# Editing a nanobody against a Bosea DUF6894 domain-containing protein

Target, a DUF6894 domain-containing protein from Bosea: MPRYRFITNNGGDHAVEIECQDDKVAREEARKAFAEAAHDALVDADDFEMTMTVEAKGKVIYRARFSFDGGDVN

Starting nanobody, numbered sequentially along the chain: QVQLVESGGALVQPGGSLRLSCAASGFTVGAFRPRWYRQAPGKEREWVAGMRIFSGSTSYEDSVKGRFTISRDDARNTVYLQMNSLKPEDTAVYYCNVYFIRDYWGQGTQVTVSS

Modelled complex:
């Protein structure tokens, strides 16, 4: 199966290489993992930004960005 | 390739201390919620401790609160479980776990607390 590089900046730059069946599967897996990370961040932080990038052989095929600004209003 | 390798399990007396290590390769451990689980003979694997990504806040199963501390060393790409005031009921195989795209588990390290 093809290899994909998944790059995230959840509090720092992090990357793994994982085999996925194709580009579609790689994007779907990235989106699922990104959503879970965002959920964890939302329960614990009011101000953050996170990104996910998927690369196939050095070429970016998917990118997501999530930004959250929360806080009490008085 | 992504791997987790636990170490530090030993036979210790009640009241003793151990520090378990989980060395990670193929990814940066600090990016994903590191967790410790344990499995005693005849029981299901149970969660012990975890650390959140952004806040770094830690959480613990009730029976280990105040005795166990999860931490990480980003320079060594390693997660730790400091275990103090050990009791016979803490006897188990301890596993580290992370999730990023896939769940990753180590092979486990045996901790035995016995007189």
């Amino acid at each position: 199966m093809p290899r994909y590089r998944f790059i995230t900046n959840n509090g720092g730059d992090h990357a793994v290489e994982i085999e996925c069946q194709d580009d579609k599967v790689a994007r779907e897996e990235a989106r699922k993992a990104f959503a879970e990370a965002a959920h964890d961040a939302l329960v614990d932080a009011d101000d953050f930004e996170m990104t996910m990038t998927v690369e196939a052989k050095g070429k970016v095929i998917y990118r997501a960005r999530f930004s959250f600004d929360g806080g009490d209003v008085n | 390739q992504v791997q987790l390798v636990e170490s530090g399990g030993a036979l210790v007396q009640p009241g003793g201390s151990l520090r378990l290590s989980c060395a990670a390769s193929g990814f940066t451990v600090g990016a994903f919620r590191p967790r410790w689980y344990r499995q005693a003979p005849g029981k299901e694997r149970e969660w012990v401790a975890g650390m959140r990504i952004f806040s770094g806040s830690t959480s613990y199963e009730d029976s280990v609160k105040g005795r166990f501390t999860i931490s990480r060393d980003d320079a060594r790409n390693t997660v730790y479980l400091q275990m103090n005031s050990l009791k016979p009921e803490d006897t188990a195989v301890y596993y580290c776990n992370v999730y990023f795209i896939r769940d990753y588990w180590g092979q486990g390290t045996q901790v035995t607390v016995s007189s």

All structures and binding outcomes below are predicted by computation, and none is measured.

## Round 1: A31S/I53T/R102Y

With A31S/I53T/R102Y, one edit in each of the nanobody's three CDR loops, predicted affinity decreases relative to the starting design. Neither sequence can be placed reliably on the target, so there are no contacts to explain the difference. The starting design remains the incumbent.

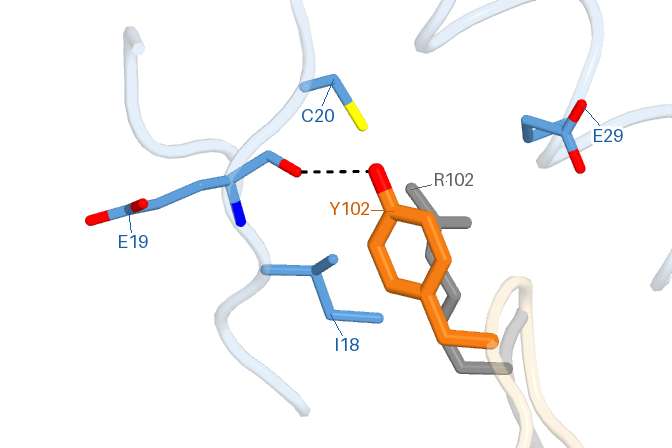
R102Y near target I18, E19, C20 and E29, with the old side chain gray, the new one orange and target residues blue. The close-ups each come from a single predicted structure, whose polar contacts are dashed; the text counts only contacts that most of the models share.

## Round 2: F54Y/F100Y/Y104W

F54Y in CDR2 and F100Y/Y104W in CDR3 together increase predicted affinity, and the variant becomes the incumbent. A defined binding mode now emerges. Y54 rests against target D40, A41 and D44, on a helix, while W104 covers the target strand residues V16 and I18. Y100 lies across target T8, H14, A15 and V16, hydrogen bonding to the T8 side chain and the backbone of F6, T8 and H14. Tyrosine's hydroxyl offers polar bonding that phenylalanine lacks, although no edit can be credited alone.

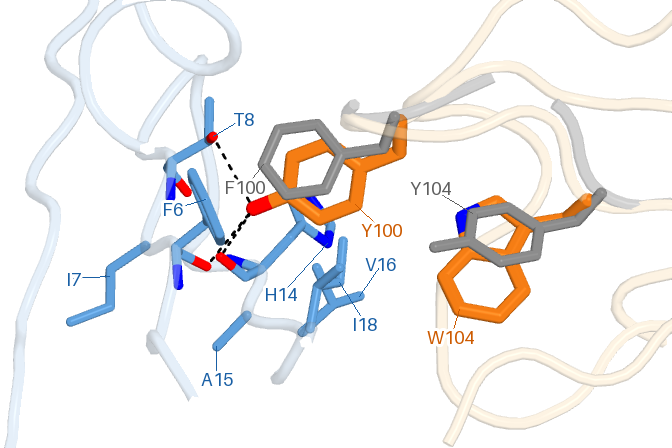
F100Y and Y104W with target F6, I7, T8, H14, A15, V16 and I18.

## Round 3: R52Q/S57E/I101S

Predicted affinity decreases with R52Q/S57E/I101S, and the edits are dropped. In the incumbent, R52 of CDR2 leans on target D44, S57 grazes it, and I101 of CDR3 sits against target F6 and I18. The variant has no dependable placement. Removing a positive charge and adding a negative one near an aspartate could be responsible, as could putting a small polar residue on a hydrophobic patch.

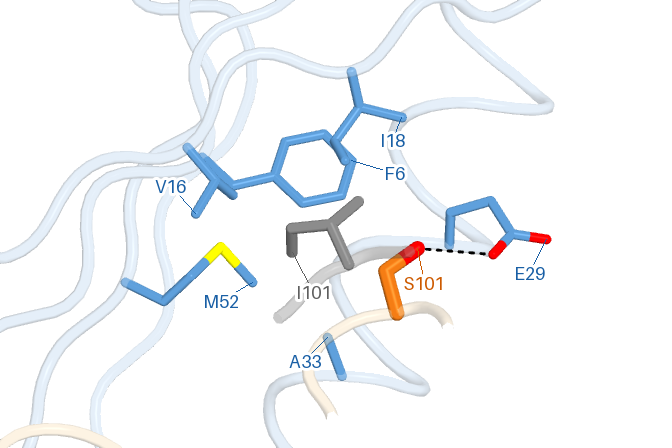
I101S with target F6, V16, I18, E29, A33 and M52.

## Round 4: I53R

The CDR2 edit I53R decreases predicted affinity and is not kept. I53 only brushes target D40 and D44, and arginine makes similarly faint contact with A37 and D40, forming no salt bridge. Nanobody V2 gains contact with target V16, but Q1 loses its hydrogen bond to the target's E17 backbone, and R33 and Y99 lose packing against target D40 and E36, respectively. The long side chain may disturb its neighbors' fit.

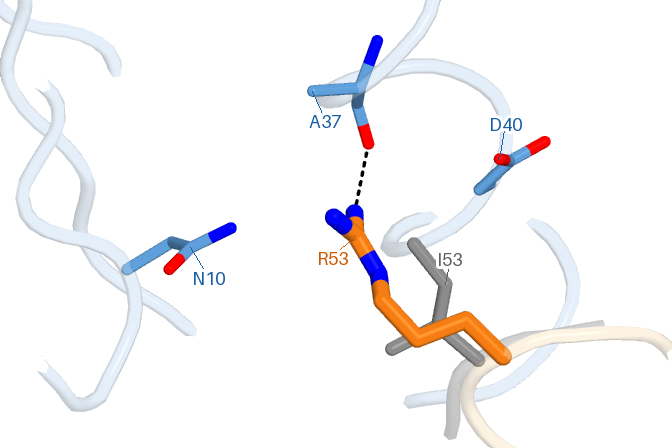
I53R with target N10, A37 and D40.

## Round 5: Y99R/Y100K/I101L

Y99R/Y100K/I101L, covering consecutive CDR3 positions, brings a large decrease in predicted affinity, so the incumbent stands. The original residues span much of the site: Y99 meets target A33 and E36, Y100 bonds to the strands around target T8 and H14, and I101 meets target F6 and I18. The variant's position is uncertain. Flexible, charged side chains probably replace the rings poorly, but the edits are not separated.

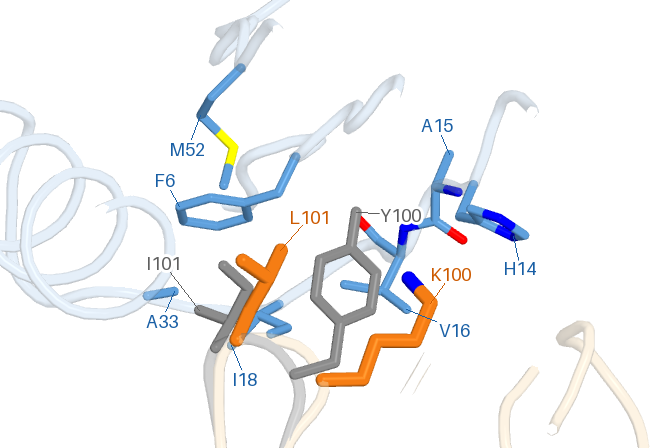
I101L and Y100K, with the variant laid onto the earlier design's pose, near target F6, H14, A15, V16, I18, A33 and M52.

## Round 6: F27N/F32S/R33K

For F27N/F32S/R33K in CDR1, predicted affinity increases, and all three edits carry forward. N27 hydrogen bonds to the target's D13 backbone, where F27 has no consistent partner. S32 gives up the contact of F32 with target H14. K33 keeps the salt bridge of R33 to target E36 but not the one to D40.

Nanobody R52 now contacts target D40 and forms a salt bridge with D44, and V2 reaches target V16. Meanwhile, Q1 loses its bond to target E17, Y54 leaves target D44, and S55 loses a backbone hydrogen bond to D44. The benefit may come from this rearrangement as a whole.

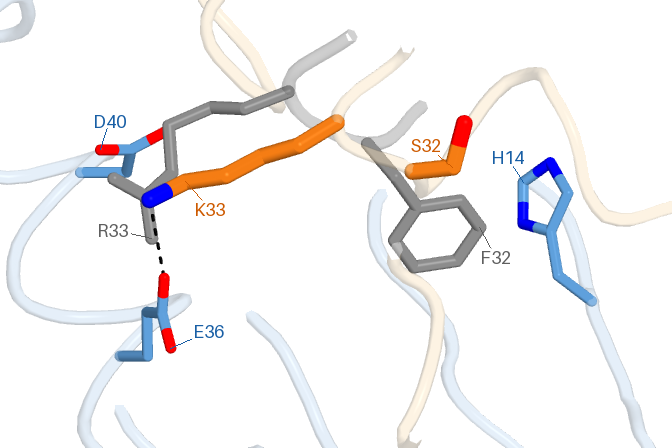
R33K and F32S with target H14, E36 and D40.

## Round 7: S55Q

S55Q in CDR2 increases predicted affinity and joins the incumbent. Serine both touches target D44 and hydrogen bonds to it, whereas glutamine keeps only the packing. The longer side chain may suit the end of the helix better, but the contacts do not account for the gain.

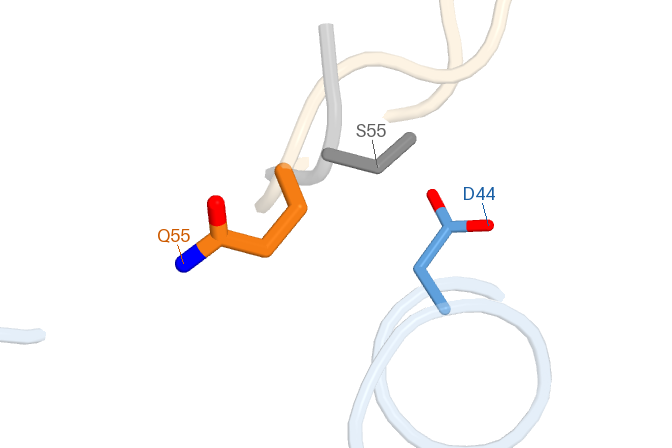
S55Q beside target D44.

## Round 8: I101F

Predicted affinity decreases sharply when CDR3 receives I101F, and isoleucine is retained. I101 nestles among target F6, V16, I18 and M52. Phenylalanine keeps these partners and adds target A33, yet nanobody W104 loses contact with target I18. The ring is plausibly too bulky or rigid for this hydrophobic patch, shifting the loop even as it touches more of the target.

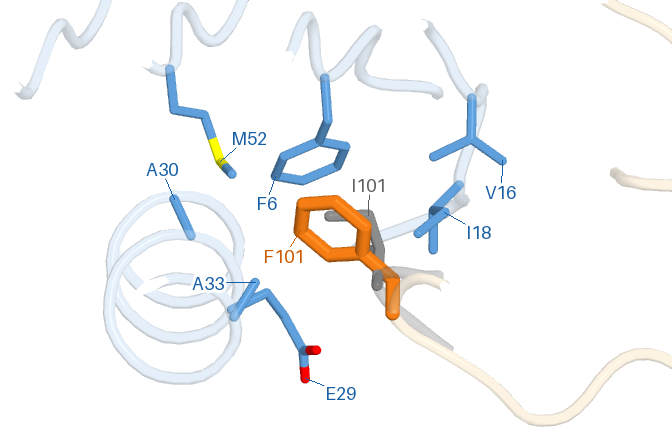
I101F with target F6, V16, I18, E29, A30, A33 and M52.

## Round 9: G30S

G30S in CDR1 leaves predicted affinity essentially unchanged and is not adopted. Glycine skims target H14, while serine has no lasting partner. The hydrogen bond from nanobody N27 to the target's D13 backbone also disappears, which suggests that this bond is not essential.

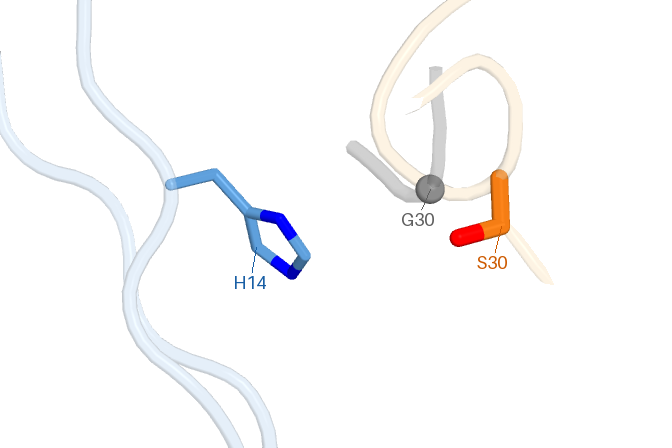
G30S near target H14.

## Round 10: W104Y

Reverting a CDR3 position through W104Y decreases predicted affinity, so tryptophan stays. W104 lies against target V16 and I18, which tyrosine hardly reaches, and a new contact between nanobody Y54 and target A45 does not compensate. This isolates one edit from round 2 and suggests that the broader indole ring covers these hydrophobic residues better.

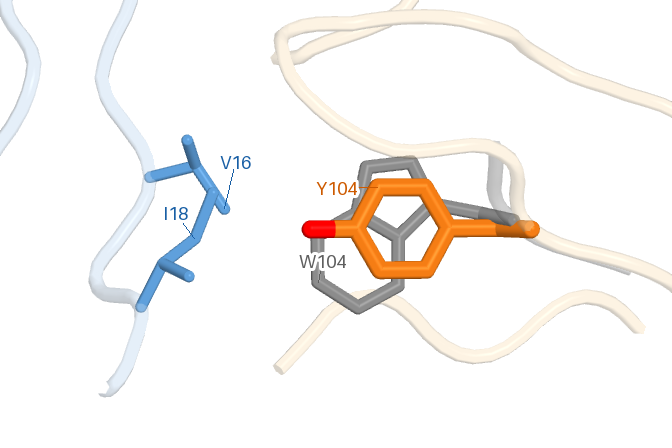
W104Y with target V16 and I18.

## Round 11: N27G

With N27G in CDR1, predicted affinity decreases and the incumbent is unchanged. Glycine loses the hydrogen bond to the target's D13 backbone. Nanobody T28 gains contact with target H14, but W104 loses contact with target V16. Because the same bond disappears without penalty in round 9, added loop flexibility or poorer W104 packing may matter more.

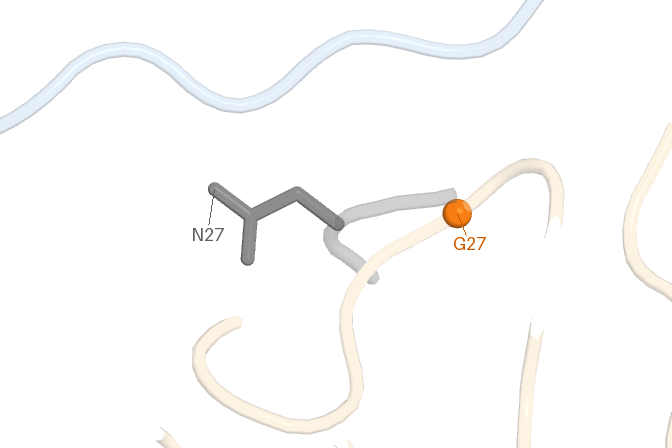
N27G, with the old binder laid onto the new pose and no target residue close enough to be drawn.

## Round 12: N27Q/Y99S/I101R

N27Q in CDR1 with Y99S/I101R in CDR3 causes a steep decrease in predicted affinity and is discarded. In the incumbent, N27 bonds to the target's D13 backbone, Y99 rests on target E36, and I101 occupies the hydrophobic patch. No trustworthy complex is obtained for the variant. A charge among target F6, V16, I18 and M52 is a likely liability, though the other edits may contribute.

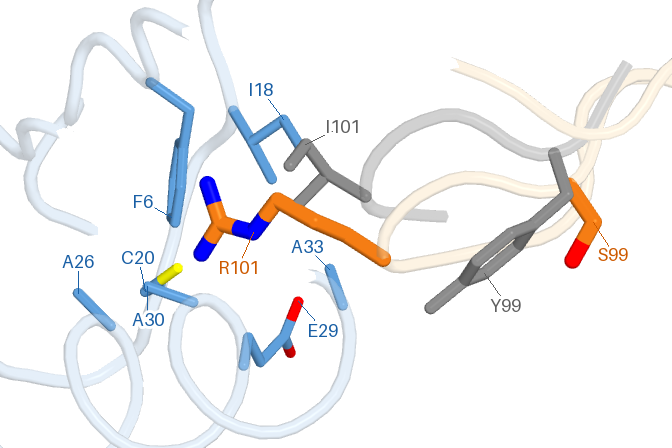
I101R and Y99S, with the variant laid onto the earlier design's pose, near target F6, I18, C20, A26, E29, A30 and A33.

## Round 13: R52Y/I53L/Y54P

The CDR2 combination R52Y/I53L/Y54P greatly decreases predicted affinity and is set aside. In the incumbent, R52 lies along target D40, V43 and D44, with a salt bridge to D40. I53 contacts target E36, A37 and D40, bonding to D40 through its backbone, and Y54 meets target N10 and F48.

Y52 and P54 hold no consistent contacts, and L53 only grazes target D40 and D44. Although nanobody Y99 gains a hydrogen bond to target E36, much of CDR2's hold on the helix is gone, possibly in part because proline constrains the loop.

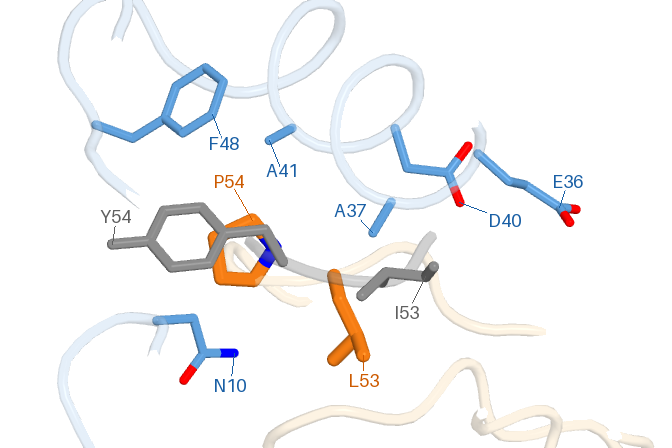
I53L and Y54P with target N10, E36, A37, D40, A41 and F48.

## Round 14: N27R/R52F/I53V

A large decrease in predicted affinity follows N27R/R52F/I53V, and the incumbent holds. R27 keeps the bond to target D13 and adds a backbone bond to target A15. F52 touches target V43 and D44 but cannot form the salt bridge to D40. V53 still meets target A37 and D40, but loses the E36 contact and the backbone bond to D40.

Nearby, nanobody K33 trades its salt bridge with target E36 for packing against D40, Y54 exchanges target N10 for A45, and Q55 gains a backbone bond to target D44. Lost charge pairing along the acidic helix plausibly outweighs the gains.

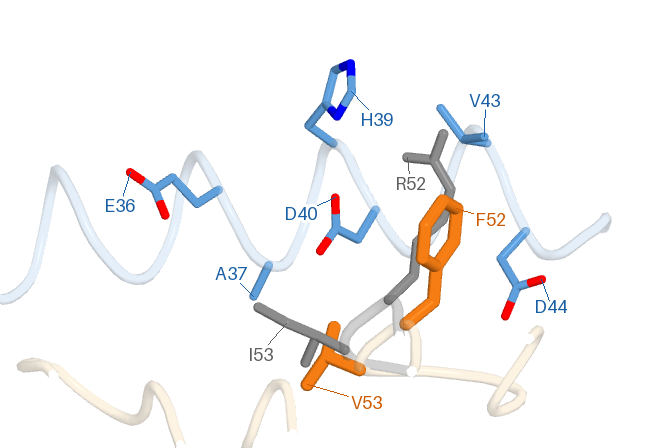
R52F and I53V with target E36, A37, H39, D40, V43 and D44.

## Round 15: N27Y/S57A/Y100D

N27Y/S57A/Y100D, with an edit in each CDR, decreases predicted affinity substantially and is not carried forward. Y27 touches target H14 instead of bonding to D13, and A57 lacks the hydroxyl that links S57 to target D44. D100 hydrogen bonds to target H14 and touches H14 and V16, but loses the tyrosine's contacts with T8 and A15. Nanobody R52 also loses target V43 and D40, including the salt bridge. Contacts thin on both strands and helix, so no single cause stands out.

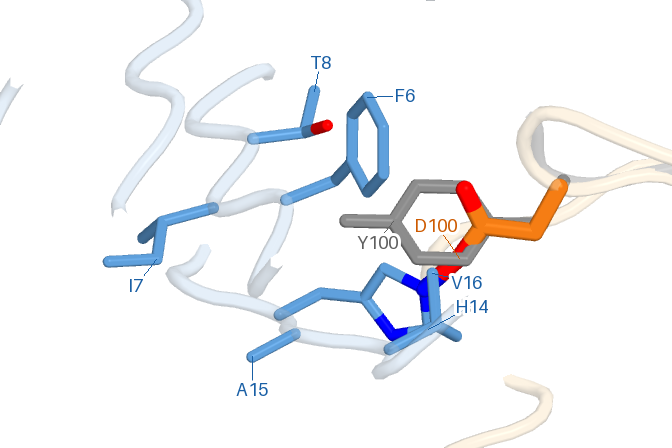
Y100D with target F6, I7, T8, H14, A15 and V16.

## Round 16: I53H

Under I53H in CDR2, predicted affinity increases, making this variant the incumbent. Histidine preserves isoleucine's packing against target E36, A37 and D40 and its backbone bond to D40, then adds a side-chain hydrogen bond to D40. Nanobody Y54 also gains contact with target A37. Given the arginine result in round 4, a compact hydrogen-bond donor appears to fit better here than a long, charged one.

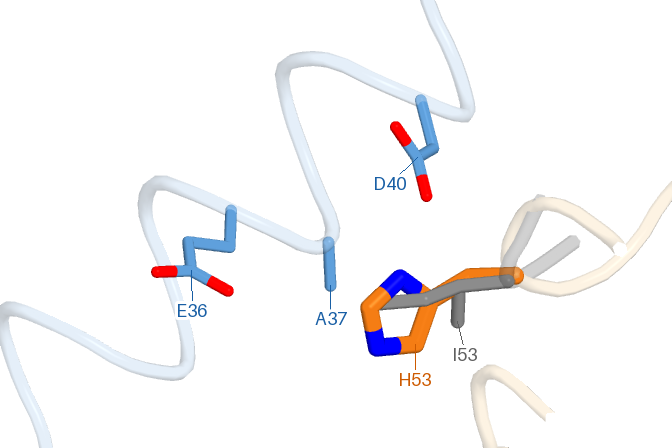
I53H with target E36, A37 and D40.

## Round 17: Q55S

The CDR2 reversion Q55S decreases predicted affinity, and glutamine is kept. Serine stays against target D44 and regains its hydrogen bond, while nanobody A31 picks up target T8. However, R52 loses its salt bridge to target D40, and S57 loses its backbone bond to target D44. The result agrees with round 7 and suggests that glutamine helps by supporting its neighbors' contacts.

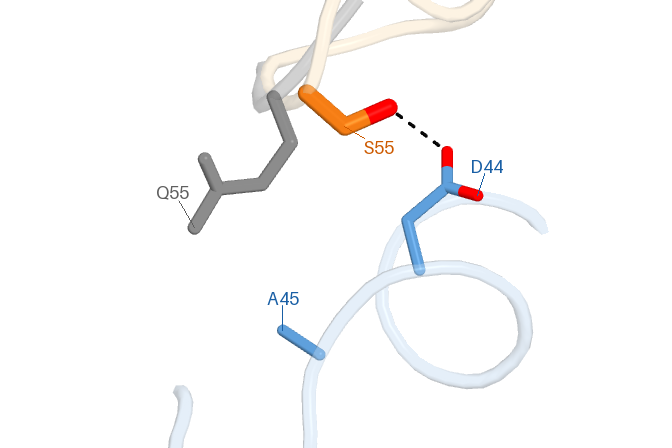
Q55S with target D44 and A45.

## Round 18: Y54F/Y99R/I101V

Predicted affinity decreases with Y54F in CDR2 and Y99R/I101V in CDR3, so none is retained. F54 keeps the tyrosine's contacts with target N10, A37, F48 and M50 and adds A41. R99 stays against target E36 and adds a salt bridge to it. V101 keeps target F6 and I18 and gains A33, but loses V16 and M52.

Elsewhere, nanobody Q55 leaves target D44, and Y100 exchanges a bond to the target's A15 backbone for one to the T8 backbone. Valine may underfill the hydrophobic patch, although its effect is not isolated.

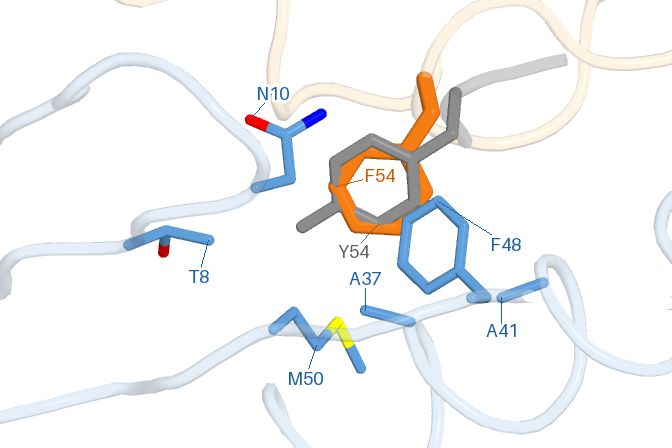
Y54F with target T8, N10, A37, A41, F48 and M50.

## Round 19: S57R

S57R in CDR2 decreases predicted affinity, leaving the incumbent in place. Serine hydrogen bonds to target D44 through both backbone and side chain, whereas arginine makes only glancing contact. Nanobody K33 and R52 also lose their salt bridges to target D40. Despite its complementary charge, arginine seems too long to reproduce serine's close bonding.

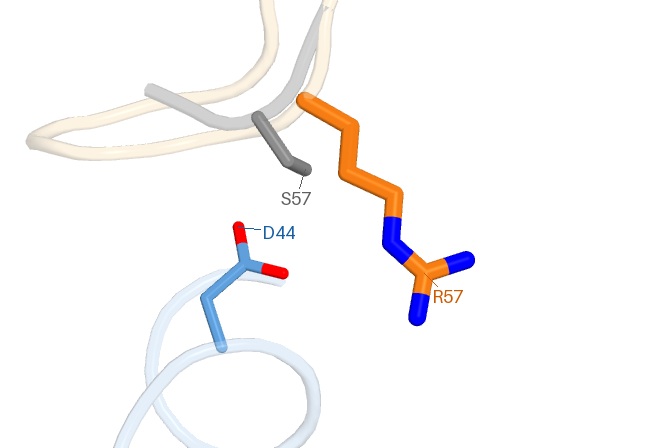
S57R beside target D44.

## Final design and target preferences

The best design is the round 16 incumbent, which carries F27N/F32S/R33K/I53H/F54Y/S55Q/F100Y/Y104W. Its interface is modelled with confidence, and its predicted affinity is far higher than that of the starting design.

Final sequence: QVQLVESGGALVQPGGSLRLSCAASGNTVGASKPRWYRQAPGKEREWVAGMRHYQGSTSYEDSVKGRFTISRDDARNTVYLQMNSLKPEDTAVYYCNVYYIRDWWGQGTQVTVSS

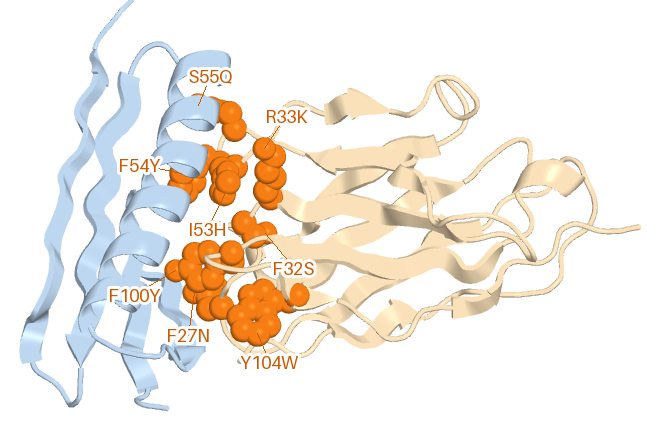
The whole final complex, with the target pale blue, the binder pale orange and the side chains that differ from the start shown as orange spheres.

On the target's strands, the predictions favor closely fitted hydrophobic and aromatic side chains from CDR3. These are isoleucine at 101 for target F6, V16, I18 and M52, and tryptophan at 104 for V16 and I18. Tyrosine at 100 combines packing with hydrogen bonds around target T8, H14 and A15, though it is never tested alone. Nanobody R102 adds a salt bridge to target E29 and a bond to the E19 backbone, while asparagine is preferred over glycine at 27, near target D13.

Along the acidic helix, the predictions favor well-placed positive charges and compact hydrogen-bond donors. Nanobody K33 and R52 pair with target D40, and R52 also with D44. H53 bonds to target D40 and S57 to D44, with glutamine preferred over serine at 55. Aromatic Y54 covers target N10, A37, F48 and M50, and Y99 rests on target E36.

The predictions disfavor phenylalanine at 101, a smaller ring at 104, and arginine at 53 or 57. Combined edits that replace R52, Y100 or I101 also lower predicted affinity, with individual blame uncertain. An added charge or contact is best avoided when it costs the neighboring residues their fit.